# Side-chain changes in a minibinder directed at a TnsA-domain protein

The binder covered a surface of the *Methylobacillus* TnsA endonuclease N-terminal domain-containing protein where helices met a short strand. Leucines, a tyrosine and an isoleucine lay there among several arginines and glutamates. All structures and binding effects described here were computed rather than measured.

Target sequence: MQYRDTYDVSLGITITFPPAGQMARQSINRSQLHQRYKGISHKATTLRTVRCESKAEIEFQRMLECMPDVLDYREQPATINFLQNGAQKRHFPDFLVDCGDHYPTFVEVKPHPSKVNQEIIDRTQLLSENLPKLGFRYRLVTMSELPTLVVENCHTLLLYARRPRLKFLTDLPNDGSFNSPSTWGSYLETQIPLAAQLILSGHLHINMNAPLESGSIVSLTPPSEGKLSWKNFI

Starting binder sequence: YEELMQEIREEAGKEFKPSFAFNLGEIALLYGLDDLYDEAVEILPAYQKGETAEKLAQKIYSLIDKLREKIAEQQ

In silico complex, binder last:
């Protein structure tokens, strides 16, 4: 990601990006983060380790990996300093997500509504209204309000895709193998890694809100429900 | 990793979740243990074909034991 520090005196907002490869917040215990909430990203041009601070954050990382229209993302991407009710505030959003529209989104992730107090609500409103004036979006995500199976289905797809040995495919095979709708079960024995990769690349679709089972329909046509994409998420 | 593996062991005794196999596969991947990564992948077809919770838990326990052993050898 190539972002420059941004400030606006009239808004009282400063966004500061750390040097490449560094996280904006430095308080993370290395042994806990390295061992528990670690993932691998296939979205950057090179594979990289992703280090999160909580279960909710790593679960959201799994969803970002499964959204075909997410081009890149960074954990702990920046420090946002802002004025609210006359007081200087400092915020470290959990992610910055790039979907290729030149309007990247800062994301804050909470496990459920009980972790969203009034200060968080007020901050979300202020940043959501004002960050677009600086070329960014802001979003609060509450993981427990999402479909209950979506994260587990992401785990299933990512494991089957065999990430280190096979890159996500960008093209369908030329032989028409996937042109007609089929079932998930038809791929399990012989083609599941390729089918999973085609789903992760956005060429094939499955309902991510329902159980992934033998009869689940896989098709070039997106389902009416359970399409997992950044556009549907924002 | 040891805390994550122990948590998975305790939860797998109650019910299976795809995240158990995924996270054990991630550990195998990060330590370069390709054969154990393949074992993690094979747990999902068994689950999706209706393998019993007891047999799935035993697969998880076996994979954890192998991971602990191989990681200790690298240290």
């Amino acid at each position: 990601m190539q972002y420059r520090d941004t400030y606006d005196v009239s808004l009282g907002i400063t966004i500061t990006f750390p040097p490449a490869g560094q996280m904006a917040r430095q308080s993370i215990n290395r042994s806990q983060l390295h061992q528990r909430y670690k993932g691998i990203s296939h979205k950057a041009t090179t594979l990289r380790t992703v280090r999160c601070e909580s279960k909710a954050e790593i679960e959201f990382q799994r969803m970002l990996e499964c959204m075909p229209d997410v081009l890149d993302y960074r954990e702990q991407p920046a420090t946002i300093n802002f004025l609210q009710n006359g007081a200087q505030k400092r915020h470290f959003p959990d992610f910055l997500v790039d979907c290729g529209d030149h309007y990247p989104t800062f994301v804050e992730v909470k496990p459920h509504p009980s972790k969203v107090n009034q200060e968080i609500i007020d901050r979300t409103q202020l940043l959501s209204e004002n960050l677009p004036k600086l070329g960014f979006r802001y979003r609060l995500v509450t993981m427990s309000e999402l479909p209950t199976l979506v994260v587990e289905n992401c785990h299933t797809l990512l494991l089957y895709a065999r990430r280190p040995r096979l890159k996500f495919l960008t093209d369908l095979p030329n032989d028409g193998s996937f042109n007609s709708p089929s079932t998930w079960g038809s791929y399990l024995e012989t083609q599941i890694p390729l089918a999973a990769q085609l789903i992760l690349s956005g060429h094939l679709h499955i309902n991510m809100n329902a159980p992934l089972e033998s009869g689940s329909i896989v098709s070039l046509t997106p389902p009416s429900e359970g399409k997992l994409s950044w556009k549907n998420f924002i | 990793y040891e805390e994550l593996m122990q948590e998975i062991r305790e939860e797998a005794g109650k019910e299976f979740k795809p995240s158990f196999a995924f996270n054990l596969g991630e550990i195998a991947l990060l330590y370069g243990l390709d054969d154990l990564y393949d074992e993690a992948v094979e747990i999902l077809p068994a689950y999706q074909k209706g393998e019993t919770a007891e047999k799935l838990a035993q697969k998880i326990y076996s994979l954890i034991d192998k991971l602990r052993e191989k990681i200790a050898e690298q240290q």

Each variant of the 75-residue binder was compared with its parent sequence, the best design at that point.

## Methionine in place of Tyr37, glutamine in place of Leu44

Binder Tyr37 lay against target Leu159 and Arg162 and hydrogen-bonded to the Leu159 backbone, while binder Leu44 covered target Thr156, Leu159 and Tyr160. Predicted binding moved sharply downward. The variant could not be placed reliably, perhaps because it gave up both an aromatic anchor and a nonpolar contact around Leu159.

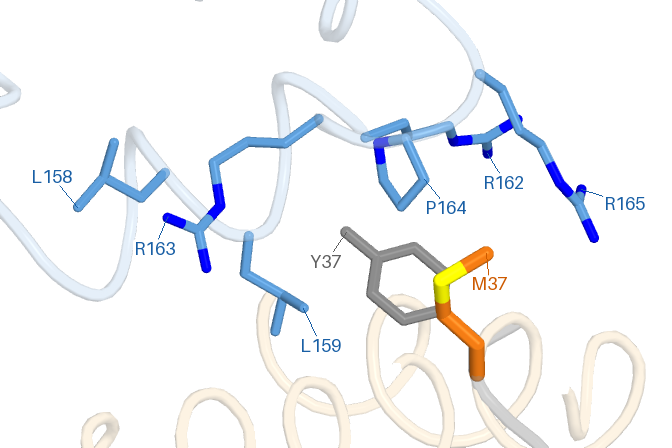
Methionine (orange) in place of Tyr37 (gray), overlaid on the parent's pose near target Leu159 and Arg162 (blue). The close-ups each come from a single predicted structure, whose polar contacts are dashed; only those that persist from model to model count as bonds in the text.

## Arginine in place of Pro18, asparagine in place of Ser19

Binder Pro18 grazed target Glu152, His155 and Thr156, and its neighbour Ser19 hydrogen-bonded twice to Glu152 and touched His155. With these changes applied, modelled binding was maintained. Arg18 rested on Glu152 and Asn19 kept only the His155 contact. A new salt bridge from binder Glu26 to target Arg62 may have offset hydrogen bonds lost here and at binder Gln48. Neither change was kept.

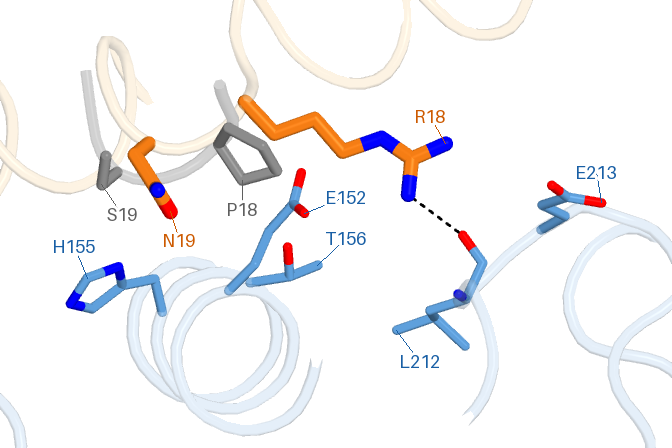
Arginine and asparagine in place of Pro18 and Ser19, near target Glu152 and His155.

## Alanine in place of Pro18, aspartate in place of Glu42

Binder Pro18 and Glu42 were both peripheral, the latter just reaching target Arg162. In predicted binding, the variant was essentially unchanged. Ala18 made a backbone hydrogen bond to target Glu152, while Asp42 paired with target Arg163 but approached Glu189, so attraction and repulsion may have cancelled. The parent sequence stood.

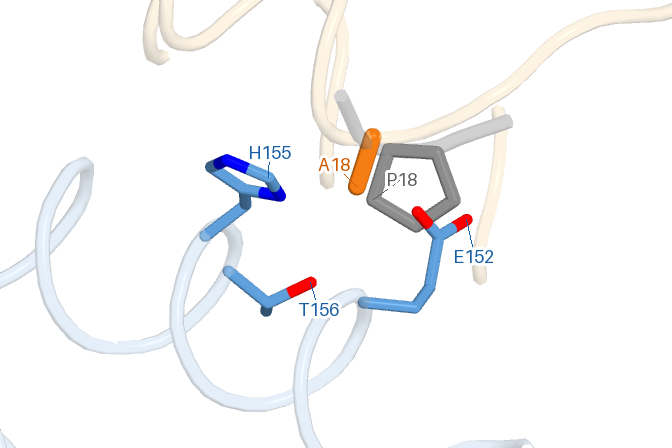
Alanine in place of Pro18, near target Glu152, His155 and Thr156.

## Serine in place of Leu44, phenylalanine in place of Gln48

Binder Leu44 covered the patch around target Leu159, and binder Gln48 hydrogen-bonded to target Tyr160 and the Leu212 backbone. The direction of computed binding was steeply downward. No dependable complex emerged, possibly because nonpolar packing and neighbouring hydrogen bonds were removed together.

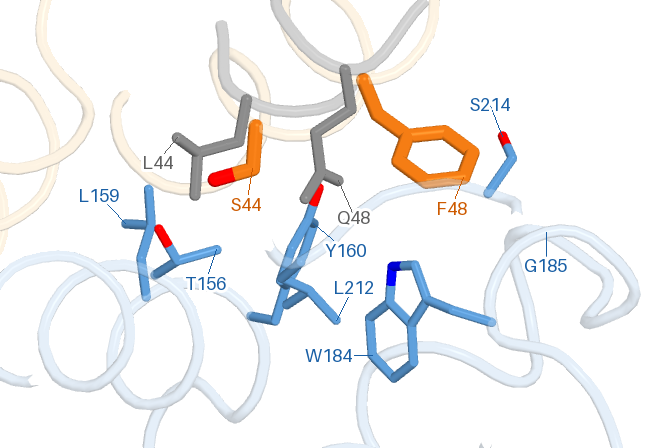
Serine and phenylalanine in place of Leu44 and Gln48, near target Leu159, Tyr160 and Leu212.

## Isoleucine in place of Leu4, alanine in place of Lys49

Binder Leu4 brushed target Arg36, and binder Lys49 formed a salt bridge with target Glu189. With both changes applied, predicted binding was enhanced, and the variant became the parent sequence. Ile4 only skimmed the target's Tyr37, and Ala49 made no lasting contact. Binder Lys17 and Pro18 settled against target Glu152 and Thr156, respectively, while binder Glu7 lost its salt bridge to Arg36. These contacts did not clearly explain the gain.

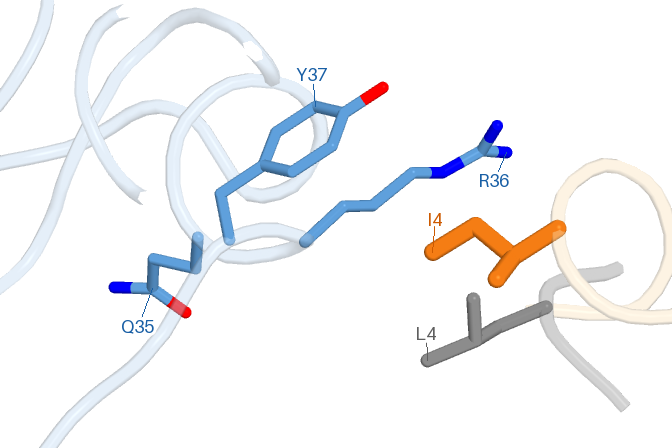
Isoleucine in place of Leu4, near target Gln35, Arg36 and Tyr37.

## Phenylalanine in place of Tyr1, aspartate in place of Pro45

Binder Tyr1 lightly touched target Gln35 and Lys38, and binder Pro45 rested on target Tyr160. In modelled binding, the variant was improved, and it became the parent sequence. Phe1 remained peripheral, whereas Asp45 hydrogen-bonded to Tyr160 despite the nearby negative charge of target Glu189. Binder Glu3 and Glu26 gained salt bridges to target Arg36 and Arg62, respectively. These polar contacts plausibly helped, although neither change was tested alone.

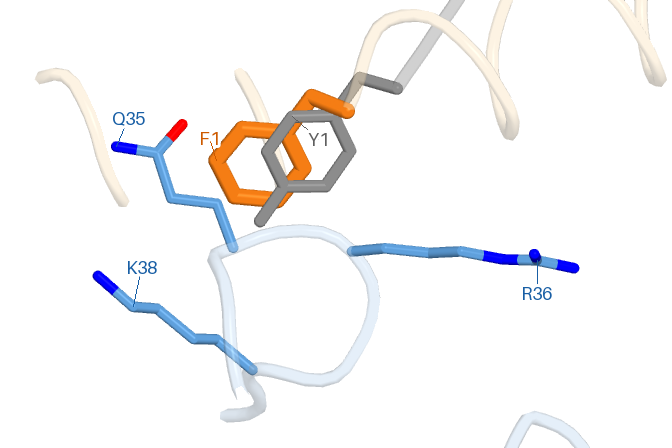
Phenylalanine in place of Tyr1, near target Gln35, Arg36 and Lys38.

## Serine in place of Leu44, phenylalanine in place of Gln48, alongside Asp45

Binder Leu44 had kept its partners, while binder Gln48 now hydrogen-bonded to target Trp184 and the Leu212 backbone. Predicted binding went downward, and the pair was discarded. Ser44 hydrogen-bonded to target Tyr160, and Phe48 lay against target Thr156, Tyr160 and Leu212. The small, polar serine no longer covered target Leu159, a likely cost.

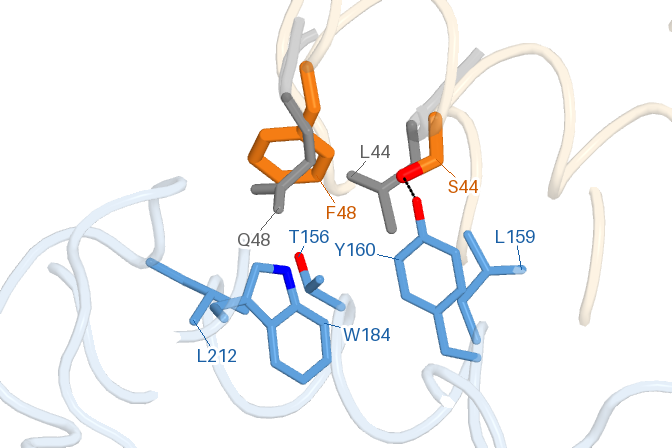
Serine and phenylalanine in place of Leu44 and Gln48, near target Tyr160, Trp184 and Leu212.

## Methionine in place of Leu30, serine in place of Leu44

Binder Leu30 touched Lys38 and Ile40 on the target strand, and binder Leu44 spanned target Thr156, Leu159 and Tyr160. With these changes applied, expected binding was greatly reduced. No reliable arrangement was found, which again suggested a need for nonpolar bulk at position 44, though methionine could have contributed.

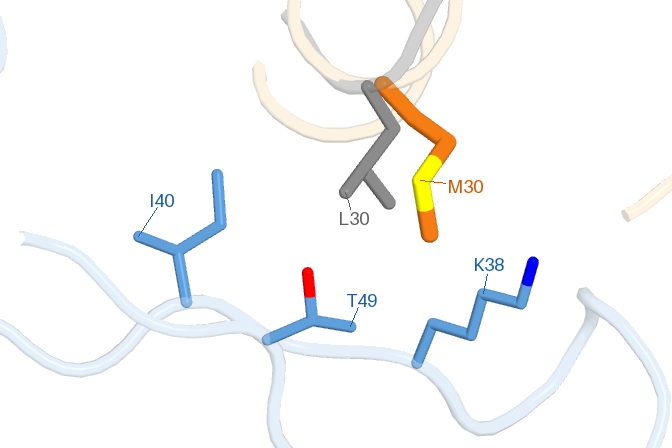
Methionine in place of Leu30, overlaid on the parent's pose near target Lys38 and Ile40.

## Glutamate in place of Leu29, phenylalanine in place of Gln48

Binder Leu29 leaned on target Ile40, and binder Gln48 bridged target Trp184 and Leu212. In computed binding, the variant was about level with the parent sequence, which was retained. Glu29 kept the Ile40 contact and hydrogen-bonded to target His42. Phe48 nestled among target Thr156, Tyr160, Trp184 and Leu212, perhaps trading hydrogen bonds for packing. This tolerance pointed toward Ser44 as the main liability in the earlier pairings.

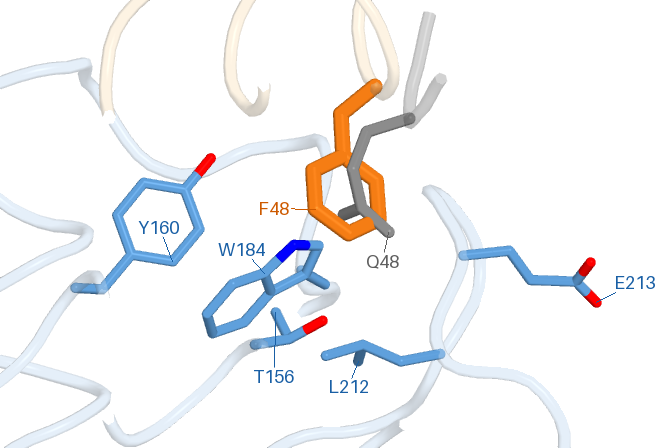
Phenylalanine in place of Gln48, near target Thr156, Tyr160, Trp184 and Leu212.

## Methionine in place of Ser19, tryptophan in place of Tyr37

Binder Ser19 hydrogen-bonded to target Glu152, and binder Tyr37 to the backbone of target Leu159 and Arg162. The predicted effect on binding was strongly downward. Met19 touched only target His155, and Trp37 spread over target Leu159, Arg162, Arg163 and Pro164. Both lost their hydrogen bonds, for which added bulk apparently did not compensate.

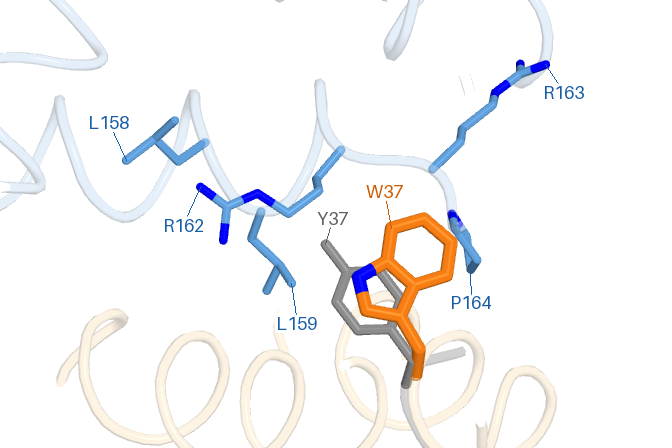
Tryptophan in place of Tyr37, near target Leu159, Arg162, Arg163 and Pro164.

## Glutamine in place of Phe22, tryptophan in place of Glu26

Binder Phe22 sat among target Arg62, His155, Leu158, Leu159 and Arg162, and binder Glu26 formed salt bridges with both arginines. With the two changes applied, modelled binding was severely reduced. The binder had no dependable placement, probably reflecting the combined loss of a well-enclosed ring and a complementary charge.

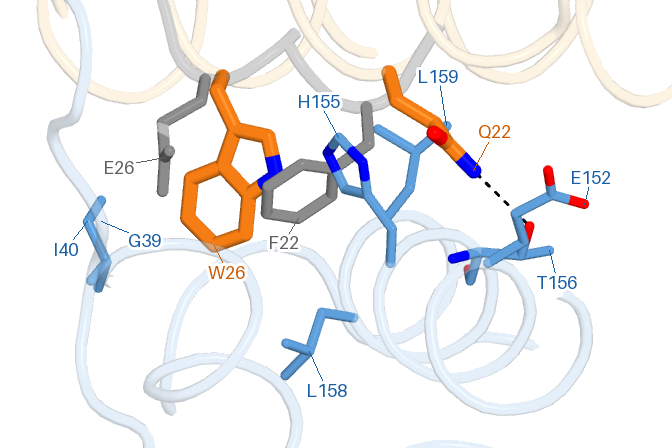
Glutamine and tryptophan in place of Phe22 and Glu26, near target Ile40, His155, Leu158 and Leu159.

## Aspartate in place of Glu3, methionine in place of Leu30

Binder Glu3 paired with target Arg36, and binder Leu30 lay on target Lys38 and Ile40. In predicted binding, the variant was effectively unchanged, and it was not adopted. The shorter Asp3 lost the salt bridge, while Met30 kept both strand contacts and added target Gly39. A flexible nonpolar side chain seemed adequate there.

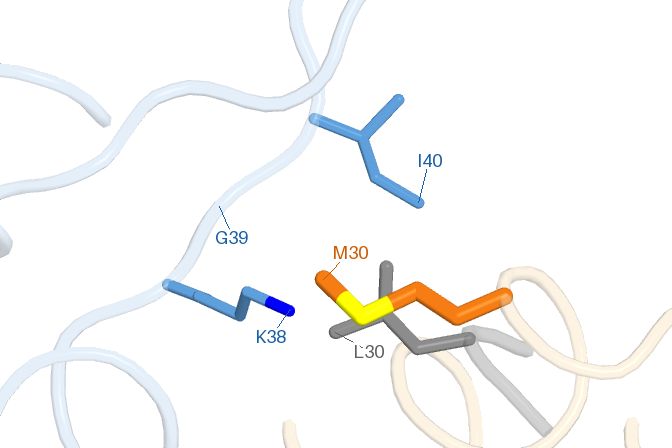
Methionine in place of Leu30, near target Lys38, Gly39 and Ile40.

## Histidine in place of Phe1, phenylalanine in place of Glu3

Binder Phe1 grazed target Gln35, near the salt bridge between binder Glu3 and target Arg36. Computed binding showed no clear shift, and the parent sequence stood. Both new residues made only glancing contacts, suggesting again that this salt bridge was dispensable.

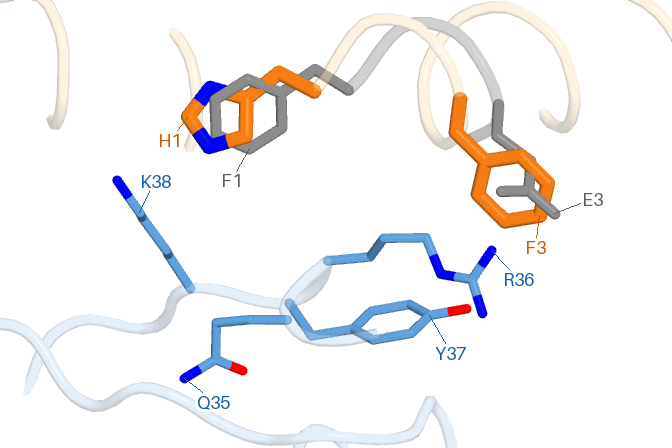
Histidine and phenylalanine in place of Phe1 and Glu3, near target Arg36, Tyr37 and Lys38.

## Alanine in place of Gly25, glutamate in place of Leu29

Binder Gly25 scarcely met target Leu159, and binder Leu29 rested on target Ile40. With these changes applied, predicted binding was much reduced. Ala25 gained no contacts, Glu29 again reached target Ile40 and His42, and binder Glu3, Pro18 and Phe22 each lost a contact. Because Glu29 had been tolerated alongside Phe48, suspicion fell on alanine's methyl group, which may have shifted the helix, although the local contacts did not show this.

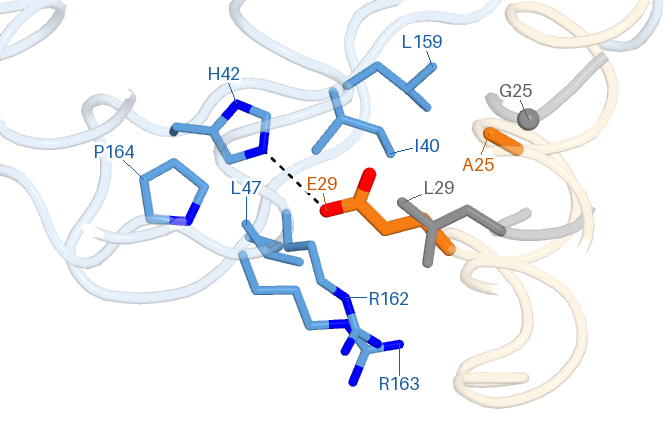
Alanine and glutamate in place of Gly25 and Leu29, near target Ile40, His42 and Leu159.

## Arginine in place of Lys17, tryptophan in place of Ser19

Binder Lys17 touched target Glu152, to which binder Ser19 hydrogen-bonded. In modelled binding, the variant was heavily impaired. Arg17 gained a salt bridge to Glu152, but Trp19 kept only the contact with target His155, and binder Phe22 and Glu26 lost interactions with target Arg162. Since asparagine had been tolerated at position 19, bulk seemed a likelier cause than lost hydrogen bonds alone.

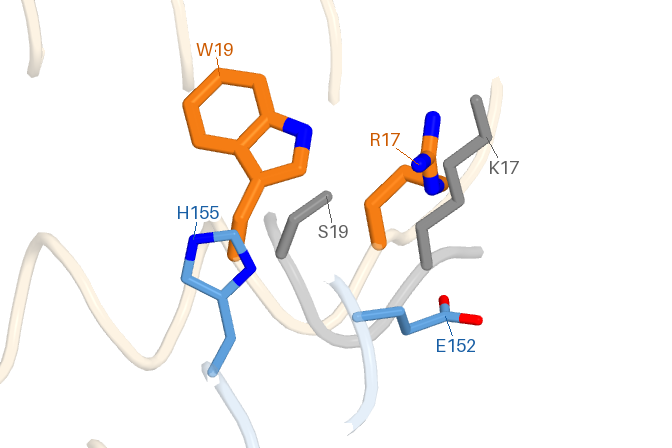
Arginine and tryptophan in place of Lys17 and Ser19, near target Glu152 and His155.

## The resulting binder and the target's preferences

The best design carried phenylalanine in place of Tyr1, isoleucine in place of Leu4, aspartate in place of Pro45 and alanine in place of Lys49. Its predicted binding was far better than that of the starting binder.

Final sequence: FEEIMQEIREEAGKEFKPSFAFNLGEIALLYGLDDLYDEAVEILDAYQAGETAEKLAQKIYSLIDKLREKIAEQQ

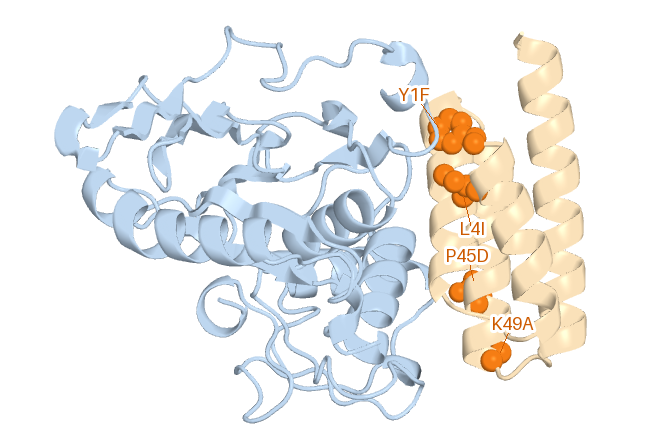
The final complex, with the target pale blue, the binder pale orange and the changed side chains as orange spheres.

Because changes came in pairs, preferences at single positions remained inferences. The predictions favored a nonpolar core around target Leu159, comprising an aromatic ring at binder position 22, a hydrogen-bonding tyrosine at 37 and a leucine at 44. Around that core, they favored a small polar residue at 19 facing target Glu152, glycine at 25, an acid at 26 for target Arg62 and Arg162, and possibly aspartate at 45 for target Tyr160.

Binder positions 1, 3, 18, 30 and 48 accepted alternatives in at least one pairing. The changes to avoid, according to the predictions, were those that added bulk at 19 or 25, made 44 small or polar, or removed the ring at 22, the charge at 26 or the hydroxyl at 37.